The target is the antitoxin Xre/MbcA/ParS-like toxin-binding domain-containing protein from Pseudomonadota.

Target sequence: MLALQPVDTAVTAFRPDPITQDEAAAMFRAVLNLFGKWELTDEQAATLLDMPVRSYRRWKAEGPGRVSRDGRARLSNLMGIHKALRIIFSEATRGYAWIRPANDAFGGSSALDVMLGGELTDIMRVRRYLDAERGGW

Starting minibinder sequence: SMRAIRRSFSLVFASEEHMEEALELVQKKVEENGGTITKEEIIEILEEWAEGQDPDVQDQVSDLVIYLQ

Folding the sequences together gives this model.
């Protein structure tokens, strides 16, 4: 028998509680602040959230509407990126600046350029890289 | 509930130690109130506690306050 043995009994709750609409709205507010620190244009921010820029501007001015499942996933991953950068960089300004330089981990693209690809998986790629960096020791 | 509060704090704090310090103050206030707390009380606790912390923790608290509002 050459395969790894199964781990012990599975945890009875494999998923965290679903993100509620109130939590999604809270994440949107926090992500807006992050986008300000990243000095994104409204067009760039809308791309990261897969929104028409006009809808993004309305949500900024009036508060978010109903956040889709995809939107909740994008917000969650952006919050995770923010937290990972806070763990990695003792100075917050260095964490905010990290997304812009060319990065060998992304084939010479910046992390921001990767995320501007506009797919959820583009954001997740950056998130997973950062999670590995903070936990790779 | 304390579960929901902990979830919110865990999204923002970089240090588990700072998160647990802040949560302990919130838990104490919940006990003083007989099992309840308002978001305004949580924010007040966080802002007061942050005055004694270094600037990066203050930045985290500022973001958490935005999240909680």
């Amino acid at each position: 028998m050459l395969a790894l043995q199964p781990v012990d009994t599975a945890v009875t709750a494999f998923r965290p509680d679903p993100i509620t609409q109130d939590e999604a709205a809270a994440m949107f507010r926090a992500v807006l602040n992050l986008f300000g620190k990243w000095e994104l244009t409204d067009e760039q921010a809308a791309t990261l959230l897969d929104m028409p820029v006009r809808s993004y501007r309305r949500w900024k001015a009036e508060g978010p509407g109903r956040v889709s499942r995809d939107g909740r996933a994008r917000l969650s991953n952006l919050m995770g990126i923010h937290k990972a950068l806070r763990i990695i960089f003792s100075e917050a300004t260095r964490g905010y600046a990290w997304i812009r330089p060319a990065n060998d981990a992304f084939g010479g693209s910046s992390a921001l350029d990767v995320m501007l690809g506009g797919e959820l998986t583009d954001i997740m790629r950056v998130r997973r890289y950062l999670d590995a960096e903070r936990g790779g020791w | 509930s304390m579960r929901a509060i902990r979830r919110s704090f865990s999204l923002v704090f970089a240090s588990e130690e700072h998160m647990e310090e802040a949560l302990e103050l919130v838990q104490k206030k919940v006990e003083e109130n007989g099992g309840t707390i308002t978001k305004e009380e949580i924010i007040e606790i966080l802002e007061e506690w942050a005055e004694g912390q270094d600037p990066d923790v203050q930045d985290q608290v500022s973001d958490l306050v935005i999240y909680l509002q």

All structures and outcomes here come from comparing computed models, not from measurements.

## Variant 1: Ser10 to Trp

With binder Ser10 changed to Trp, predicted binding suffers badly against the starting design, which is the first reference. Ser10, in helix 1, makes a backbone hydrogen bond to target Lys83, whereas the variant cannot be placed reliably on the target. Tryptophan has the same backbone, so its bulk is the likelier problem.

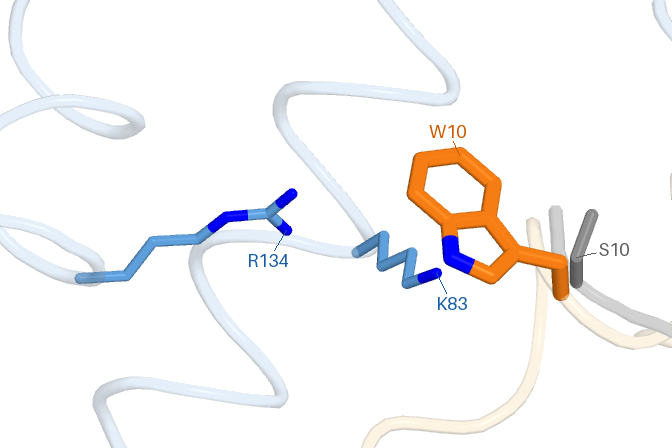
Binder Ser10 to Trp is laid onto the reference pose, with the old side chain in gray, the new one in orange and target Lys83 and Arg134 in blue. The close-ups each come from a single predicted structure, whose polar contacts are dashed; a bond that most other predictions lack is treated as absent in the text.

## Variant 2: Tyr67 to Phe

Mutating Tyr67 to Phe, in helix 4, is predicted to make the binder far less potent than the reference. Tyr67 lies against target Ala26, Met27, Ala30 and Met79, and its backbone hydrogen-bonds to target Arg29. Phenylalanine lacks only the hydroxyl, yet the binding mode becomes uncertain, which those contacts do not explain.

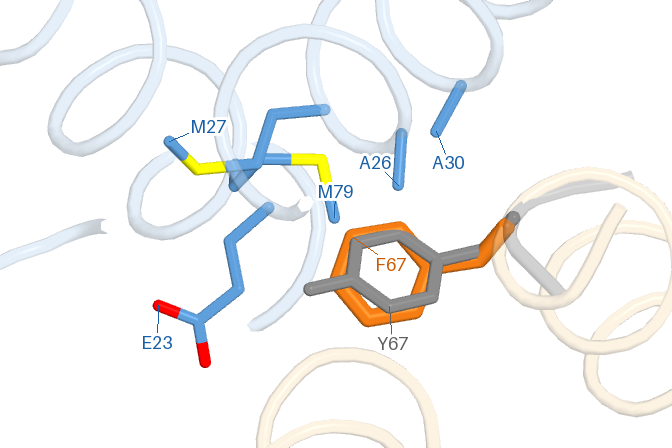
Binder Tyr67 to Phe is overlaid on the reference pose beside target Glu23, Ala26, Met27, Ala30 and Met79.

## Variant 3: Ile66 to Pro

After Ile66 to Pro, the binder is expected to show a large loss in affinity. Ile66 rests against target Arg29 and Asn33, with a backbone hydrogen bond to the arginine. The variant yields no dependable complex, plausibly because proline lacks an amide hydrogen and distorts helix 4 next to binder Tyr67.

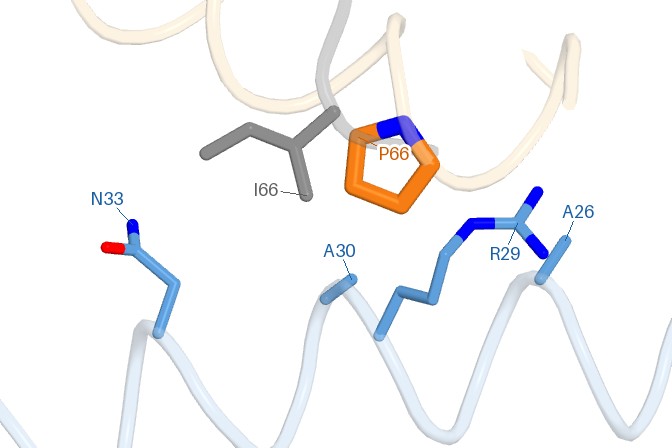
Binder Ile66 to Pro is superimposed on the reference pose near target Ala26, Arg29, Ala30 and Asn33.

## Variant 4: Asp56 to Asn

With binder Asp56 changed to Asn, modelled binding improves. The hydrogen bond from this helix 4 position moves from the backbone of target Ala92 to that of target Ser90. Asparagine is neutral and can donate hydrogen bonds as well as accept them, which may suit this stretch of backbone better than a carboxylate does. This variant becomes the reference.

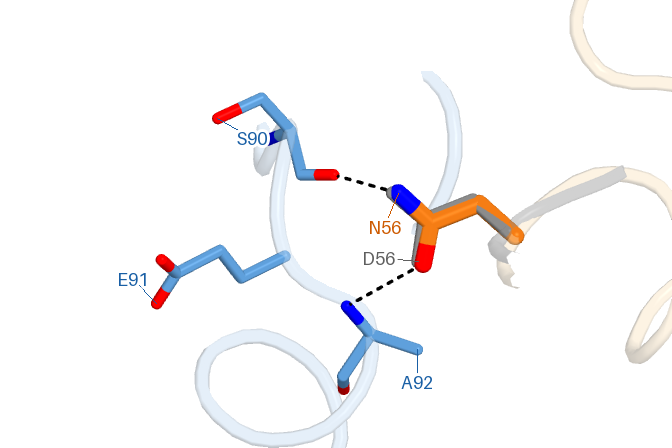
Binder Asp56 to Asn is shown with target Ser90, Glu91 and Ala92.

## Variant 5: Leu68 to Trp

Leu68 to Trp is computed to leave the binder much weaker than the reference. Leu68, near the end of helix 4, only grazes target Arg29, but with tryptophan there the binder's placement is doubtful. So light a contact does not explain the loss, though the large ring may disturb the binder's own packing.

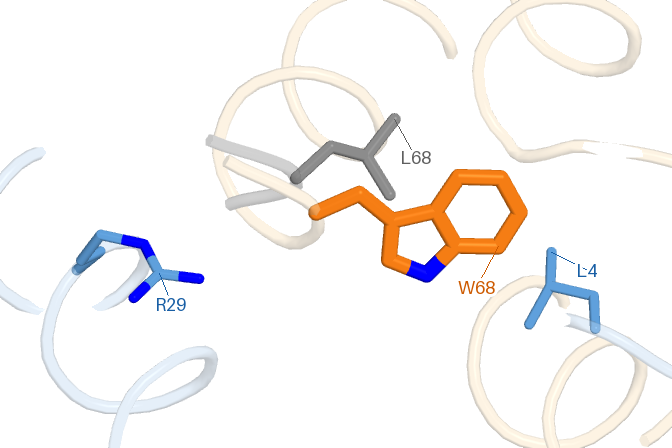
Binder Leu68 to Trp is shown near target Leu4 and Arg29.

## Variant 6: Arg7 to Tyr and Asn56 to Ser

After Arg7 to Tyr and Asn56 to Ser, the binder shows a steep drop in predicted affinity. Arg7, in helix 1, forms a salt bridge with target Glu23 and lies along target Asp17, hydrogen-bonding to its backbone. Binder Asn56 bonds to the backbone of target Ser90. The variant has no well-defined bound position. Losing a positive charge beside acidic residues is a plausible cause, but the two mutations cannot be separated.

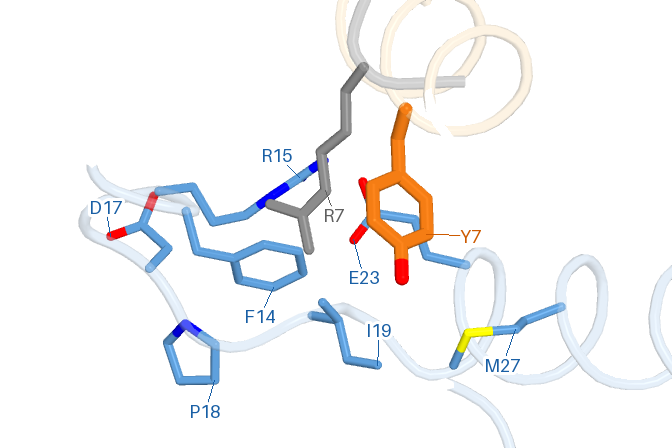
Binder Arg7 to Tyr is shown among target residues including Asp17, Pro18, Ile19 and Glu23.

## Variant 7: Tyr67 to Gly

When binder Tyr67 goes to Gly, computed binding suffers heavily. The ring that covers target Ala26, Met27, Ala30 and Met79 is gone, and no trustworthy complex emerges. Glycine probably both leaves this nonpolar patch bare and loosens the binder's helix.

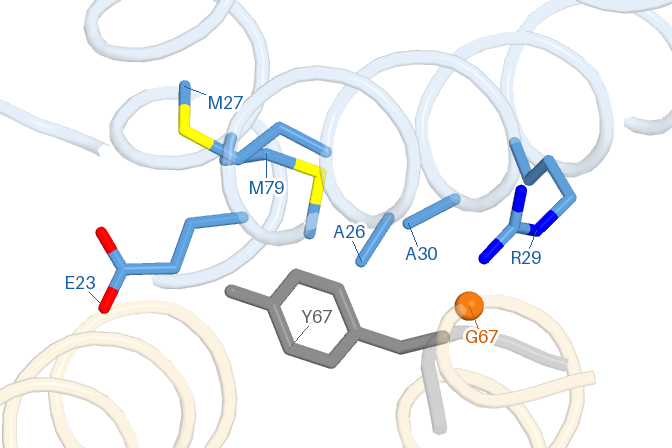
Binder Tyr67 to Gly is shown facing target Ala26, Met27, Arg29, Ala30 and Met79.

## Variant 8: Asp59 to Asn

Asp59 to Asn is predicted to render the binder far less potent than the reference. Asp59, in helix 4, makes a salt bridge with target Arg86 and a hydrogen bond to target Tyr96, while asparagine merely brushes target Arg86 and Ala92. Hydrogen bonds appear from the binder's Val12 backbone to target Arg86 and from binder Asp63 to target His82, but the one from the binder's Ile66 backbone to target Arg29 disappears. The two side chains are alike in size, so the missing charge is the likely cause.

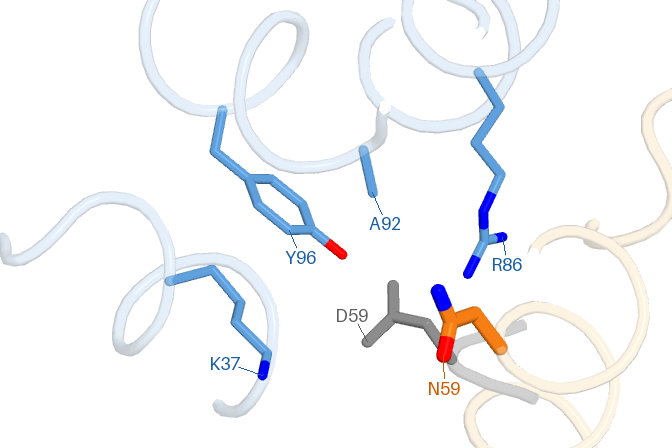
Binder Asp59 to Asn is shown with target Lys37, Arg86, Ala92 and Tyr96.

## Variant 9: Tyr67 to Phe

After Tyr67 to Phe, now alongside Asn56, the binder is expected to lose much of its affinity. Phenylalanine keeps the tyrosine's packing and its backbone bond to target Arg29. The binder even adds hydrogen bonds from its Asp59 backbone to target Arg86 and from its Asp63 to target His82. The contacts do not account for the result, but the same outcome in two backgrounds suggests that the hydroxyl matters.

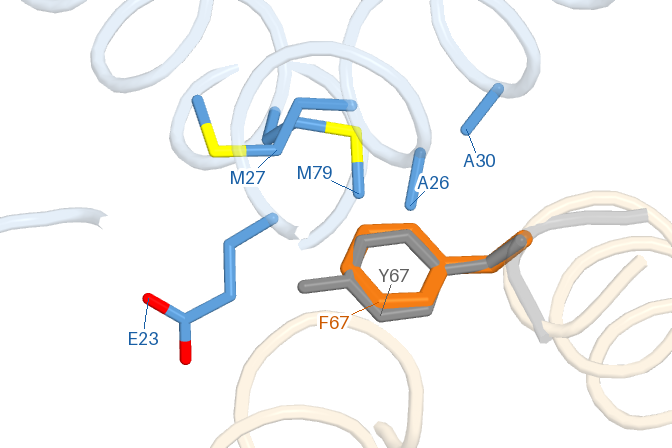
Binder Tyr67 to Phe is shown beside target Glu23, Ala26, Met27, Ala30 and Met79.

## Variant 10: Leu11 to Met and Tyr67 to Arg

With binder Leu11 changed to Met and Tyr67 to Arg, predicted binding falls sharply. In the reference, Leu11 of helix 1 lightly touches target Met79 and Lys83, and binder Tyr67 covers the nonpolar patch. The variant's docking is unresolved. A charged arginine would suit that patch poorly, although the methionine may share the blame.

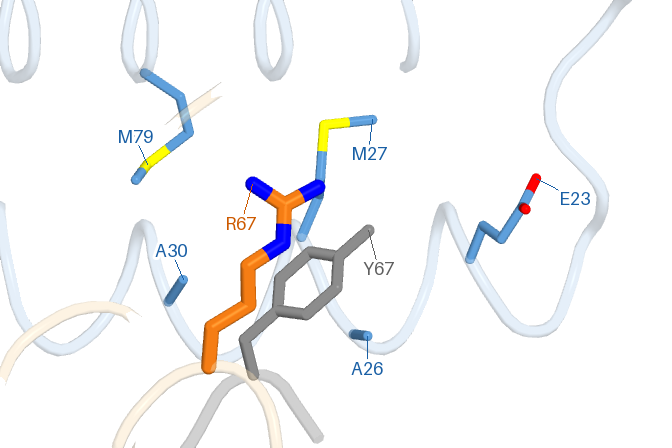
Binder Tyr67 to Arg is shown with target Glu23, Ala26, Met27, Ala30 and Met79.

## Variant 11: Phe13 to Asn

Phe13 to Asn makes the binder far weaker than the reference in the predictions. Phe13, in the loop after helix 1, has only marginal contact with target Lys83, yet the variant finds no convincing position on the target. The ring may instead support the loop, where binder Ala14 meets target Arg86 and Ile87.

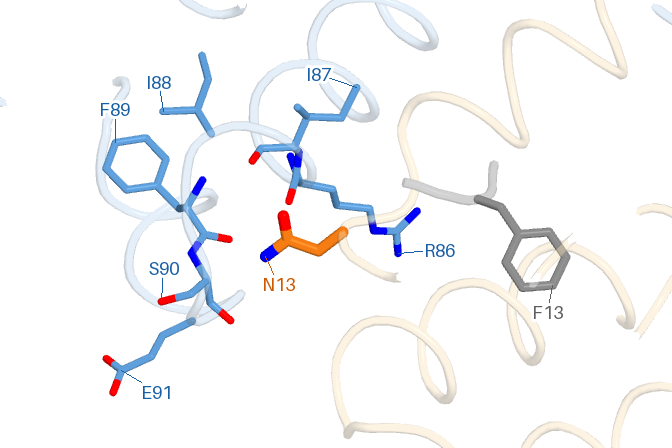
Binder Phe13 to Asn is laid onto the reference pose near target Arg86 through Glu91.

## Variant 12: Asn56 to His

After Asn56 to His, the binder is expected to roughly match the reference in affinity. Histidine trades the bond to the target's Ser90 backbone for bonds to the backbones of target Arg86 and Phe89, and it leans on target Arg86 and Ser90. Either polar side chain seems able to serve here, and the extra contacts bring no evident benefit. The reference keeps Asn56.

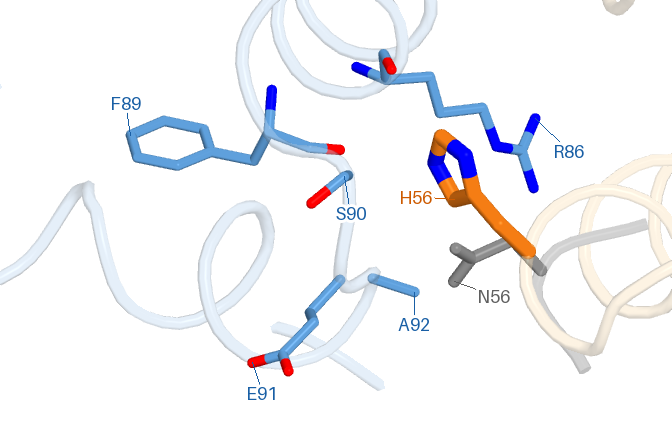
Binder Asn56 to His is shown with target Arg86 and Phe89 through Ala92.

## Variant 13: Gln60 to Phe and Ile66 to Ser

With binder Gln60 changed to Phe and Ile66 to Ser, modelled binding suffers greatly. In the reference, the glutamine sits against target Arg86 and the isoleucine against target Arg29 and Asn33. The variant's complex is too uncertain to assign contacts. Crowding by phenylalanine, lost packing with serine, or both could be responsible.

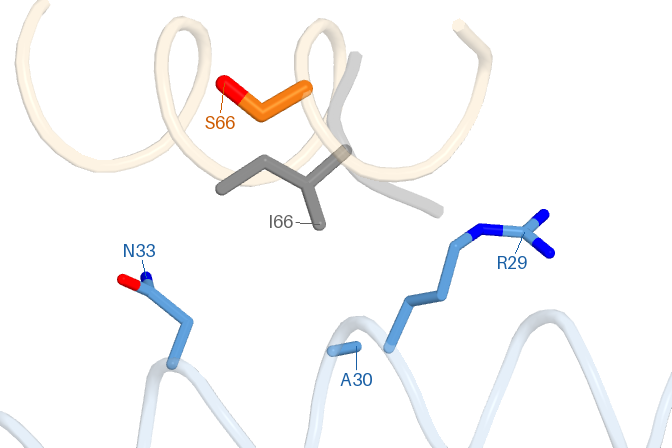
Binder Ile66 to Ser is overlaid on the reference pose beside target Arg29, Ala30 and Asn33.

## Variant 14: Leu11 to Gln

Leu11 to Gln is predicted to make the binder less potent than the reference. Both side chains only skim target Met79 and Lys83, so the contacts give no clear reason. A polar amide may be less welcome than leucine beside a methionine.

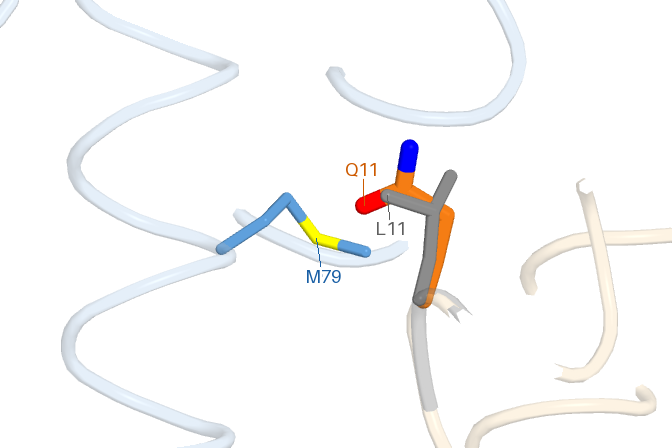
Binder Leu11 to Gln is shown next to target Met79.

## Variant 15: Val12 to Phe

After Val12 to Phe, the binder shows a gain in computed affinity. Valine scarcely reaches target Met79 and Arg86 from helix 1, whereas phenylalanine settles against target Ala30 and Met79. Binder Leu11 also closes onto that methionine, and the binder's Asp59 backbone bonds to target Arg86. Target Asp17 loses its salt bridge with binder Arg3 and its backbone bond with binder Arg7, but fuller coverage of the nonpolar patch apparently outweighs this. The variant becomes the reference, carrying Phe12 and Asn56.

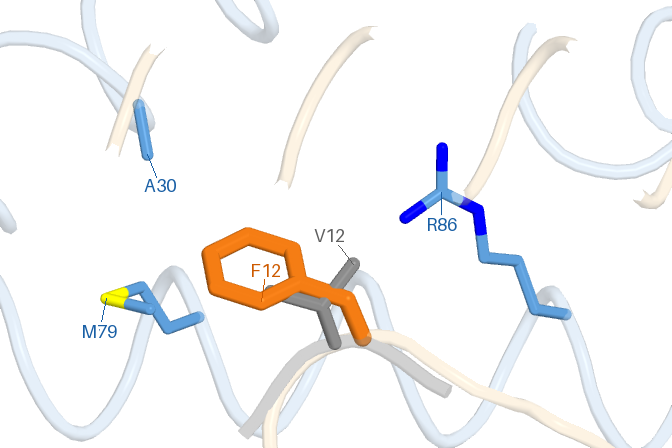
Binder Val12 to Phe is shown with target Ala30, Met79 and Arg86.

## Variant 16: Leu11 to Tyr and Ile66 to Val

With binder Leu11 changed to Tyr and Ile66 to Val, predicted binding improves. Tyrosine keeps leucine's contact with target Met79 and extends to target Met27. The shorter valine retains the packing and backbone bond at target Arg29 but no longer rests on target Asn33.

Binder Arg3 and Arg7 regain their hold on target Asp17. Hydrogen bonds seen in the reference from binder Asn56 to the target's Ala92 backbone, and from the binder's Asp59 backbone to target Arg86, are lost. Wider aromatic coverage of the methionines could explain the gain, but neither mutation is tested alone. Both pass into the reference.

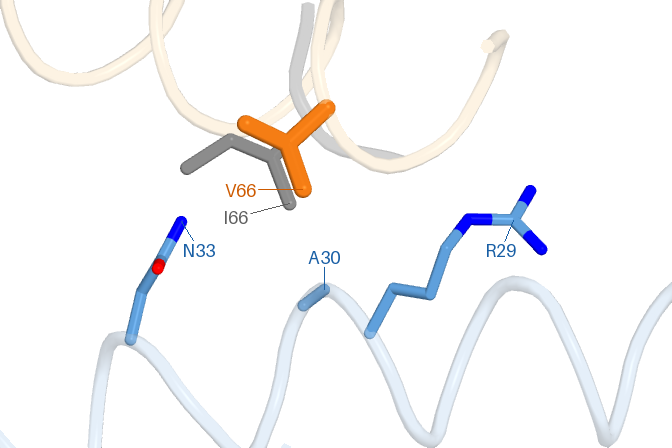
Binder Ile66 to Val is shown beside target Arg29, Ala30 and Asn33.

## Variant 17: Asp59 to Asn

Asp59 to Asn is expected to leave the binder weaker than the updated reference. Here Asp59 forms salt bridges with target Lys37 and Arg86, while asparagine holds no lasting contact. The backbones of binder Tyr11 and Phe12 gain hydrogen bonds to target Arg86, and binder Asp63 loses its bond to target Asn33. As in variant 8, new hydrogen bonds do not seem to replace the charge.

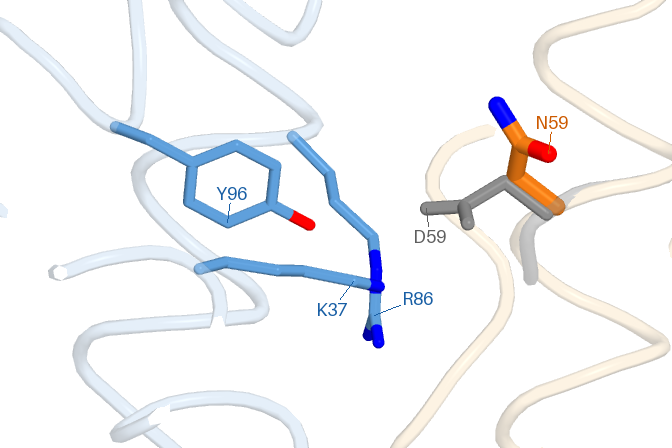
Binder Asp59 to Asn is shown with target Lys37, Arg86 and Tyr96.

## The best design and what the target favors

The best design is variant 16, which carries Leu11 to Tyr, Val12 to Phe, Asp56 to Asn and Ile66 to Val. It is predicted to bind far better than the starting design, and its interface is modelled with confidence.

Final sequence: SMRAIRRSFSYFFASEEHMEEALELVQKKVEENGGTITKEEIIEILEEWAEGQDPNVQDQVSDLVVYLQ

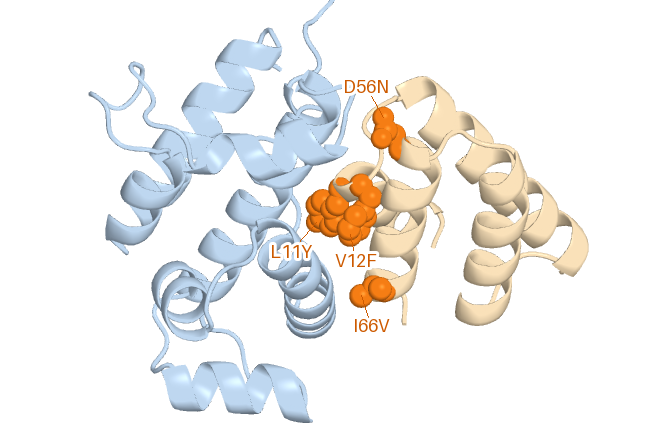
The whole final complex is shown with the target in pale blue, the binder in pale orange and the side chains that differ from the start as orange spheres.

The predictions favor aromatic coverage of the target's nonpolar patch at Ala26, Met27, Ala30 and Met79. Binder Tyr67 is central, since even phenylalanine does not replace it. Binder Phe12 helps as a single mutation, while the case for Tyr11 rests on its pairing with Val66.

Around that patch, the models favor complementary charges. The clearest need is an acid at binder position 59, facing target Lys37 and Arg86, and binder Asp63 pairs with the same arginine. Binder Arg3 and Arg7 meet target Asp17 and Glu23, though neither is tested alone. At binder position 56, a hydrogen-bond donor such as Asn or His suits the target backbone around Ser90.

In the binder, the predictions argue against tryptophan at 10 or 68, proline at 66, and a side-chain amide at 11, 13 or 59. They also favor keeping Phe13 and Leu68, where the substitutions tried are costly even though these residues hardly meet the target.